Student: The starting design is an antibody Fv against EthD, an ethyl tert-butyl ether degradation protein from Actinomycetes.

Target: MADKFIQIVFSNPLDGKDDEFNDWYDNVHIPDLLSIPGMLSAQRYNLKDAQIYHAEGSTAPAHRYAVIYEMEGDVNAILGKIQEGVAAGQITMADCLDMSSWQLSFWTARSSEVNA

Starting design: VH: EVQLVESGGGLVQPGGSLRLSCAASGFTFSDYNMNWVRQAPGKGLEWVGEIGAKFFDGTTHYAESVKGRFTISRDDSKNSLYLQMNSLKTEDTAVYYCARIPNWFFELLFGDYEGEPWGQGTTVTVSS VL: DIVMTQTPLSLSVTPGQPASISCKSSQSLRIFPNYNALNWVLQKPGQSPQRLIYEATNRDSGVPDRFSGSGSGTDFTLKISRVEAEDVGVYYCMQNLLLVTFGQGTKLEIK

Co-folded model of the target and the binder:
Amino acid sequence: MADKFIQIVFSNPLDGKDDEFNDWYDNVHIPDLLSIPGMLSAQRYNLKDAQIYHAEGSTAPAHRYAVIYEMEGDVNAILGKIQEGVAAGQITMADCLDMSSWQLSFWTARSSEVNA
Amino acid sequence: EVQLVESGGGLVQPGGSLRLSCAASGFTFSDYNMNWVRQAPGKGLEWVGEIGAKFFDGTTHYAESVKGRFTISRDDSKNSLYLQMNSLKTEDTAVYYCARIPNWFFELLFGDYEGEPWGQGTTVTVSS
Amino acid sequence: DIVMTQTPLSLSVTPGQPASISCKSSQSLRIFPNYNALNWVLQKPGQSPQRLIYEATNRDSGVPDRFSGSGSGTDFTLKISRVEAEDVGVYYCMQNLLLVTFGQGTKLEIK
Repeated sequence: MADKFIQIVFSNPLDGKDDEFNDWYDNVHIPDLLSIPGMLSAQRYNLKDAQIYHAEGSTAPAHRYAVIYEMEGDVNAILGKIQEGVAAGQITMADCLDMSSWQLSFWTARSSEVNA
Repeated sequence: EVQLVESGGGLVQPGGSLRLSCAASGFTFSDYNMNWVRQAPGKGLEWVGEIGAKFFDGTTHYAESVKGRFTISRDDSKNSLYLQMNSLKTEDTAVYYCARIPNWFFELLFGDYEGEPWGQGTTVTVSS
Repeated sequence: DIVMTQTPLSLSVTPGQPASISCKSSQSLRIFPNYNALNWVLQKPGQSPQRLIYEATNRDSGVPDRFSGSGSGTDFTLKISRVEAEDVGVYYCMQNLLLVTFGQGTKLEIK
């Protein structure tokens, strides 16, 4: 009936704006997005440090923050509702977001969850 | 090459009806919002209305001056946009343009800068 | 409805001189940092409208670099660093944040 899938979003705040960015994301943005039909859940992530990022010749990850949303239904309809909400002022976008860093993608499950 | 070609303009009496068409080519028509914009003689551009892409389920919106009298529709299988004009008034006299005005949301997210094509316009004259 | 107000409504310029057109919106057109849903459109005599500037500051393909857009929020400006005879026409600002609204237009003439 409804197709379940996820959205992965990578983003950074503008330099020096991490506290403002995280406050907006946690307390304003995620609640606003979860009010939209088809948005089921959200979990935010910090970049975890790892030795591989620091190896000679490596490139550091481009993002310090990510969020994974669980979603269902028509992805294009959901994006349309988000756009309408932003344009109407119902979904507030923060000044502290670095839009040049913003990357998003949508994924469907390839398999069932595999456990030990 | 992206092209928009309007047709169906003409002379009509007040209270009459007229249907305009816009044939689109050179792009995936169903992905884009489409707009009608008009220009009365010697006047500026006036937005008439829009019809949403498949992304917006083809939702229509109208300027207050035409609401209830004009209907916008699209046929994605024919790459065609339509404007049905009923209860025409002399103030509806104008050149009518179809235009693909970019969806700011998709353009921002996906970097789709395919331009903003306008047609050549078709003239509607409402006169007794 | 978002109201777009242009000033001046008419402008007469000696060739080679700069020109500046102001556009104010009744509400902010800023969606994200460094993105405003404001465009500039030129209609040359006897021609269909054509976009010059999108996202407040970006020149469309083929637009000479003497055209520049600036501003954010509710206040925007189109500048022509050196007006040429081919720049004659009517300039409109246009918002595409919520539906579409045009300014009244600014007629540019050569004196």

How does it sit?

Tutor: The heavy loops cover the target helix around Q83 and reach L104, while light CDR-L1 meets the target loop around D95. All structures and binding outcomes here are predictions, with no measurements behind them. Numbering is sequential along each chain.

Student: Take heavy F105I with light I31K and F32I. F105 rests on target L79, I82 and Q83, I31 grazes V86 and M93, and F32 meets M93, M99 and W102.

Tutor: Predicted binding is reduced, so the start remains the incumbent. No reliable pose emerges, though lost hydrophobic packing is a plausible cause.

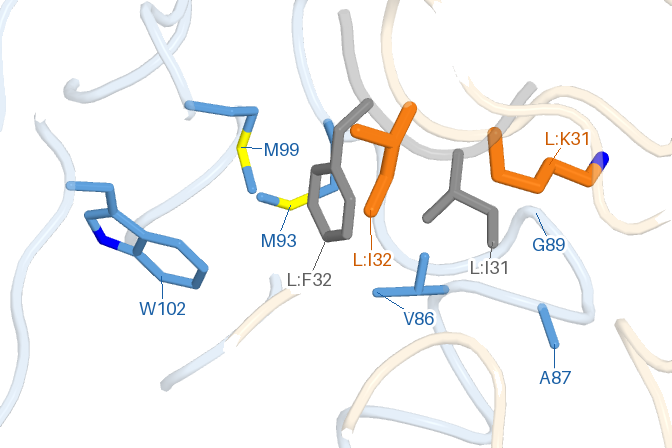
Light F32I and I31K are shown with target V86, M93, M99 and W102, old side chains gray, new ones orange and target residues blue. Throughout, dashed lines are the polar contacts of just the one model drawn; some don't hold up in repeat predictions, and the text doesn't count them.

Student: What about light F32I with P33K, where the proline lies against target D95?

Tutor: The calculation favors this mutant, which becomes the incumbent. I32 contacts target M93, A94, D95 and M99, and K33 adds a backbone hydrogen bond to D95. Replacing proline frees a backbone NH, which may help, but neither substitution is tested alone.

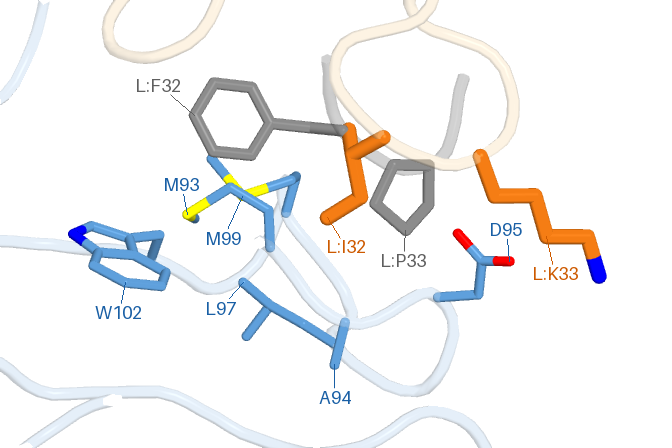
Light F32I and P33K appear beside target M93, A94, D95 and M99.

Student: Next are heavy F56L and light I32V. F56 touches target Q83, and I32 has those loop contacts.

Tutor: Predicted binding is essentially unchanged, and the incumbent stays. L56 has no stable partner, V32 keeps only target M93 and M99, and heavy F55 loses L79. A new contact between heavy L108 and target W102 may compensate.

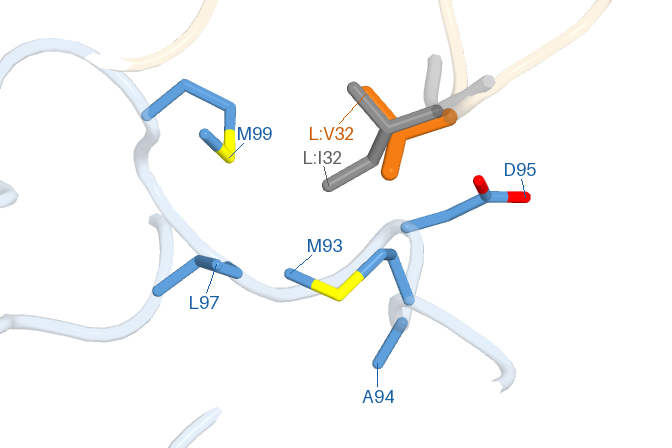
Light I32V is drawn with target M93, A94, D95 and M99.

Student: Light R30 forms a salt bridge with target D95, and light L97, in CDR-L3, sits on A87. What do R30L and L97W do?

Tutor: Predicted affinity falls sharply, and both are dropped. The pose is uncertain, but leucine cannot keep the salt bridge, and tryptophan may be too bulky beside A87.

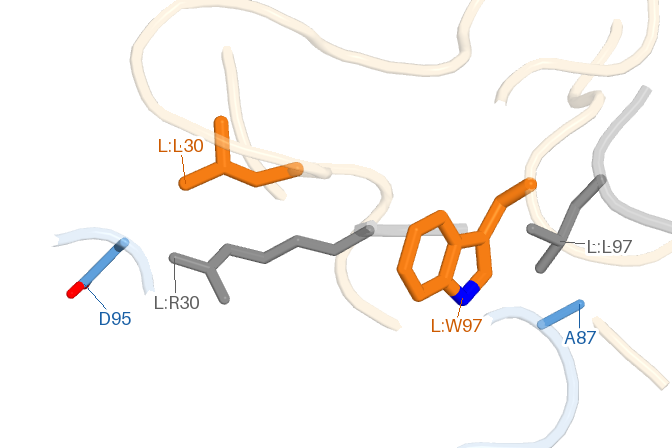
Light L97W and R30L are shown with target A87 and D95.

Student: And light R30A with K33G? Both old residues engage target D95.

Tutor: That mutant is inferior by the score, with no dependable pose. Alanine removes the charge pairing and glycine may loosen the loop; either could be responsible.

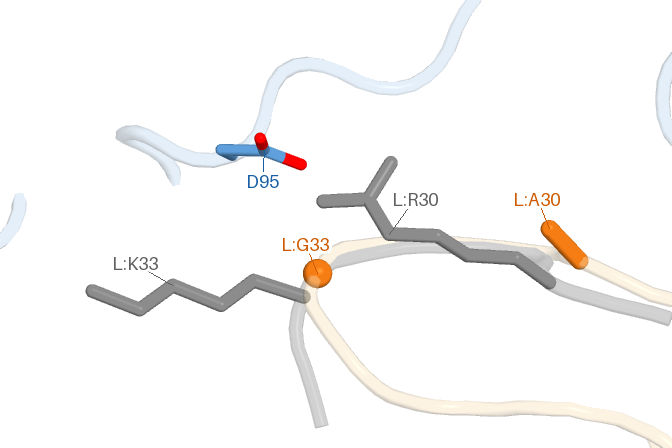
Light K33G and R30A appear with target D95.

Student: Consider heavy D57I, N103G and F105E. D57 lies near the like-charged target D74, while in CDR-H3, N103 hydrogen bonds to Q83 and F105 leans on it.

Tutor: The calculation strongly disfavors them and cannot place the antibody reliably. Losing the hydrogen bond and putting a charge by a largely hydrophobic helix face probably outweigh any relief of repulsion.

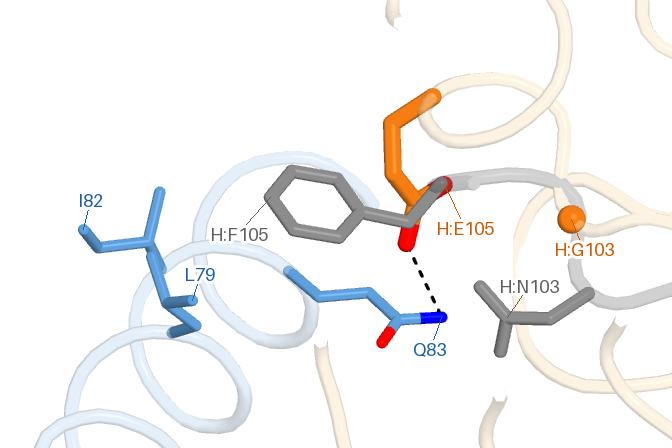
Heavy F105E and N103G are drawn with target L79, I82 and Q83.

Student: How about heavy F105L with light K33F and Y35K? F105 touches target Q83, K33 bonds to D95, and Y35 brushes M99.

Tutor: They are predicted to weaken binding greatly, leaving no trustworthy pose. Leucine may be a poor stand-in for the flat ring, but the light substitutions could matter as much.

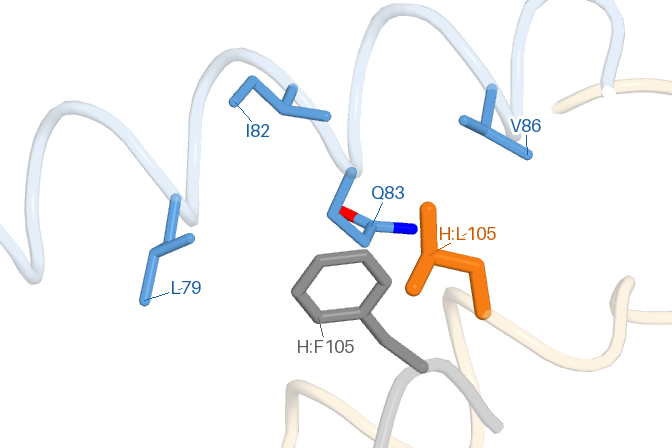
Heavy F105L is shown with target L79, I82, Q83 and V86.

Student: Then comes heavy G115S with light R30H. G115 has no lasting target contact, and R30 has its bridge to D95.

Tutor: Predicted affinity falls, so the incumbent stands. Neither new residue holds the target steadily in this model. Histidine is shorter than arginine and mostly neutral, and the missing D95 contact is the likelier cause here.

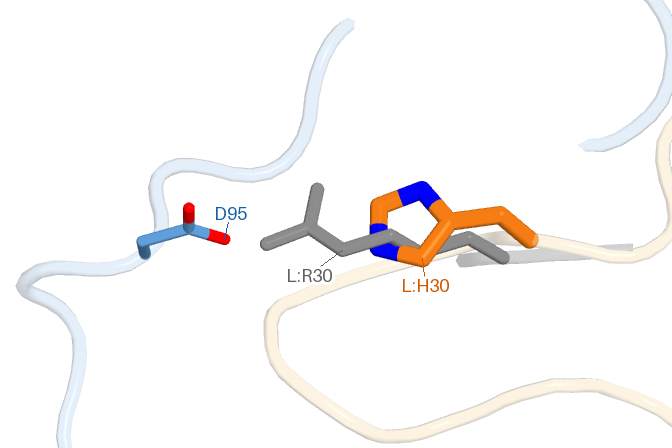
Light R30H appears beside target D95.

Student: What of heavy F105K and light I32L? F105 meets target Q83, and I32 meets M93, A94, D95 and M99.

Tutor: This mutant is far inferior by the score. No clear pose is available to explain it, though lysine, like glutamate, would bring charge near the helix's hydrophobic residues.

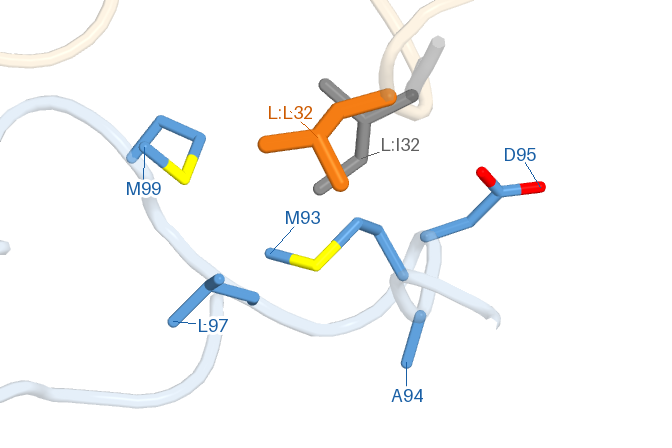
Light I32L, laid onto the earlier design's pose, is shown with target M93, A94, D95 and M99.

Student: Suppose light I32L comes with heavy F55Y instead. F55, in CDR-H2, lies against target N76 and L79.

Tutor: Predicted binding is about the same, and neither is kept. Y55 makes a backbone hydrogen bond to target N76 and L32 retains M93 and M99, while heavy F56 loses Q83 and heavy W104 loses A87. Since I32L is tolerated here, F105K probably drives the previous result.

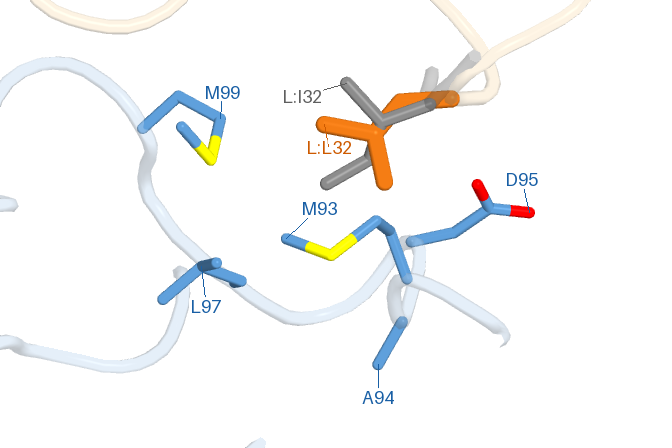
Light I32L is drawn with target M93, A94, D95 and M99.

Student: Now take heavy D57Y with light R30H and N36D. D57 is near target D74, R30 pairs with D95, and N36 has no regular partner on the target.

Tutor: Predicted affinity rises, making this the incumbent. Y57 hydrogen bonds to target D74 and lies against D74 and N76, plausibly turning repulsion into useful contact. H30 now hydrogen bonds to D95, so histidine can reach it in this setting. D36 makes no steady contact, and each substitution's share is unknown.

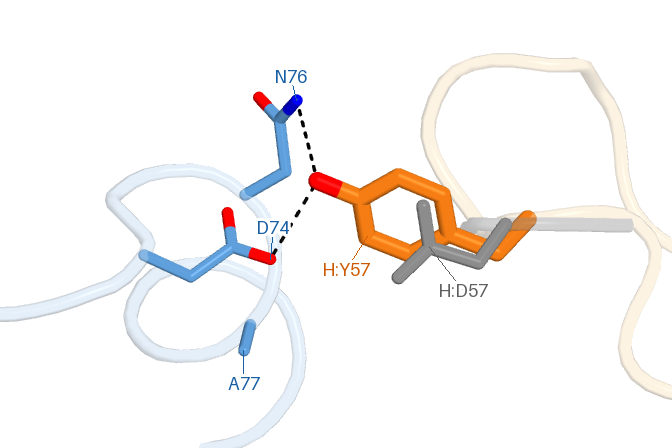
Heavy D57Y appears with target D74, N76 and A77.

Student: What about light A37V and L98R? A37 makes no consistent contact, and L98 just skims target A87.

Tutor: The pair is superior by the score and is carried forward. R98 rests on target A87 and A88, and light I31 settles onto V86. Arginine's long side chain may cover this end of the helix better, while V37, still without stable contact, could act indirectly.

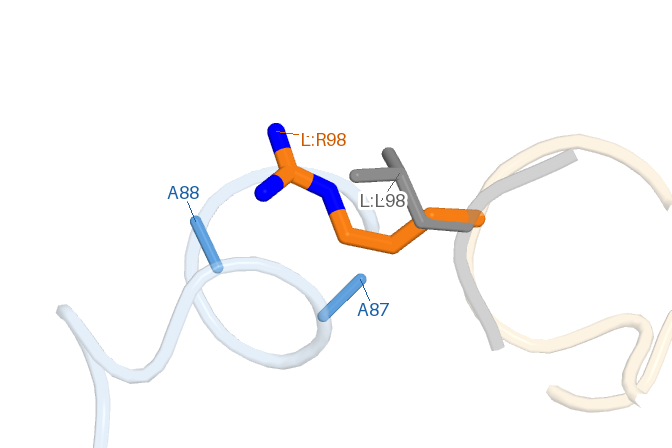
Light L98R is shown with target A87 and A88.

Student: And heavy F55N and W104N with light I32F? F55 touches target N76 and L79, W104 spans Q83, V86 and A87, and I32 now meets A94, L97 and M99.

Tutor: Predicted binding is greatly reduced, so the incumbent holds. There is no convincing pose, but two small polar residues probably cannot replace the aromatic cover on the helix. Restoring F32 may also contribute.

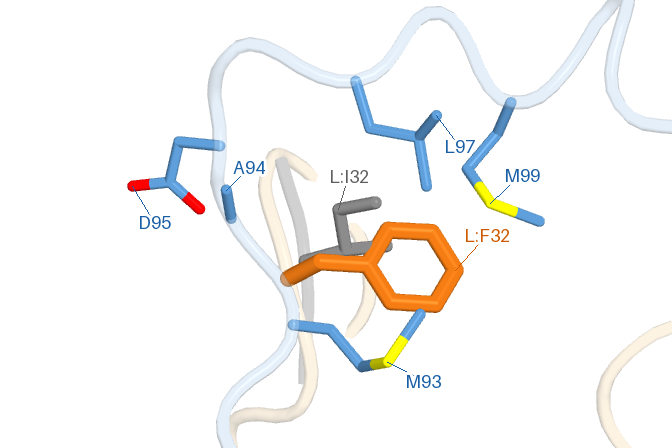
Light I32F is drawn with target A94, D95, L97 and M99.

Student: How do heavy F106L and G111N fare with light N34G? None of the old residues touches the target consistently.

Tutor: The calculation shows no real preference, and the incumbent stays. Only N111 reaches the target, grazing S100, so these positions seem peripheral.

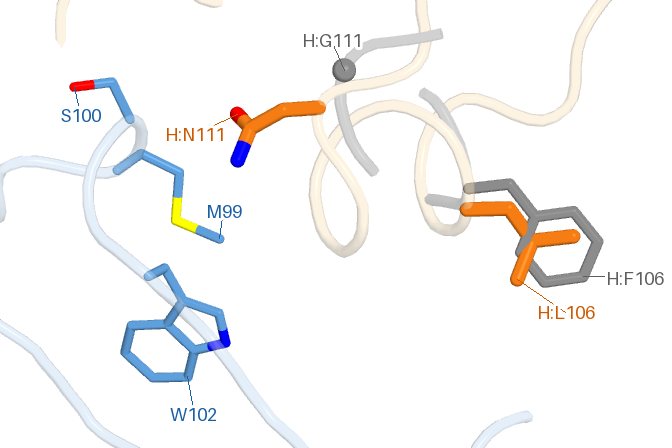
Heavy G111N and F106L appear with target M99, S100 and W102.

Student: Which design is best overall?

Tutor: The one carrying heavy D57Y and light R30H, F32I, P33K, N36D, A37V and L98R. It is far superior to the start by the score, though its predicted interface is only moderately confident.

Its sequence is: VH: EVQLVESGGGLVQPGGSLRLSCAASGFTFSDYNMNWVRQAPGKGLEWVGEIGAKFFYGTTHYAESVKGRFTISRDDSKNSLYLQMNSLKTEDTAVYYCARIPNWFFELLFGDYEGEPWGQGTTVTVSS VL: DIVMTQTPLSLSVTPGQPASISCKSSQSLHIIKNYDVLNWVLQKPGQSPQRLIYEATNRDSGVPDRFSGSGSGTDFTLKISRVEAEDVGVYYCMQNLRLVTFGQGTKLEIK

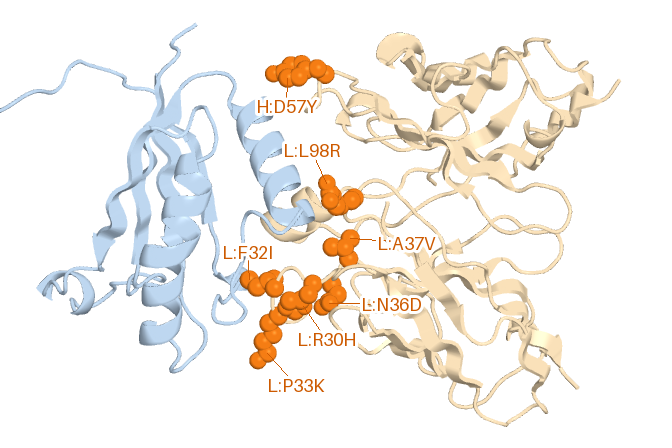
The final complex shows the target pale blue, the binder pale orange and side chains differing from the start as orange spheres.

Student: So what does this target want from a binder?

Tutor: Along the target helix, the predictions favor aromatic residues at heavy 55, 104 and 105, with heavy N103 hydrogen bonding to Q83. They prefer tyrosine to aspartate at heavy 57, beside target D74, and favor light L97 and R98 against target A87. On the target loop, they favor an aliphatic residue at light 32 near M99, with D95 held by a salt bridge or hydrogen bond from light 30 and a backbone hydrogen bond with light K33.

Avoid stripping aromatics from the helix or leaving D95 without partners. Every mutant replacing heavy F105 is disfavored, as are those with a nonpolar residue at light 30. The substitutions all come in groups, so these preferences at single positions remain inferences.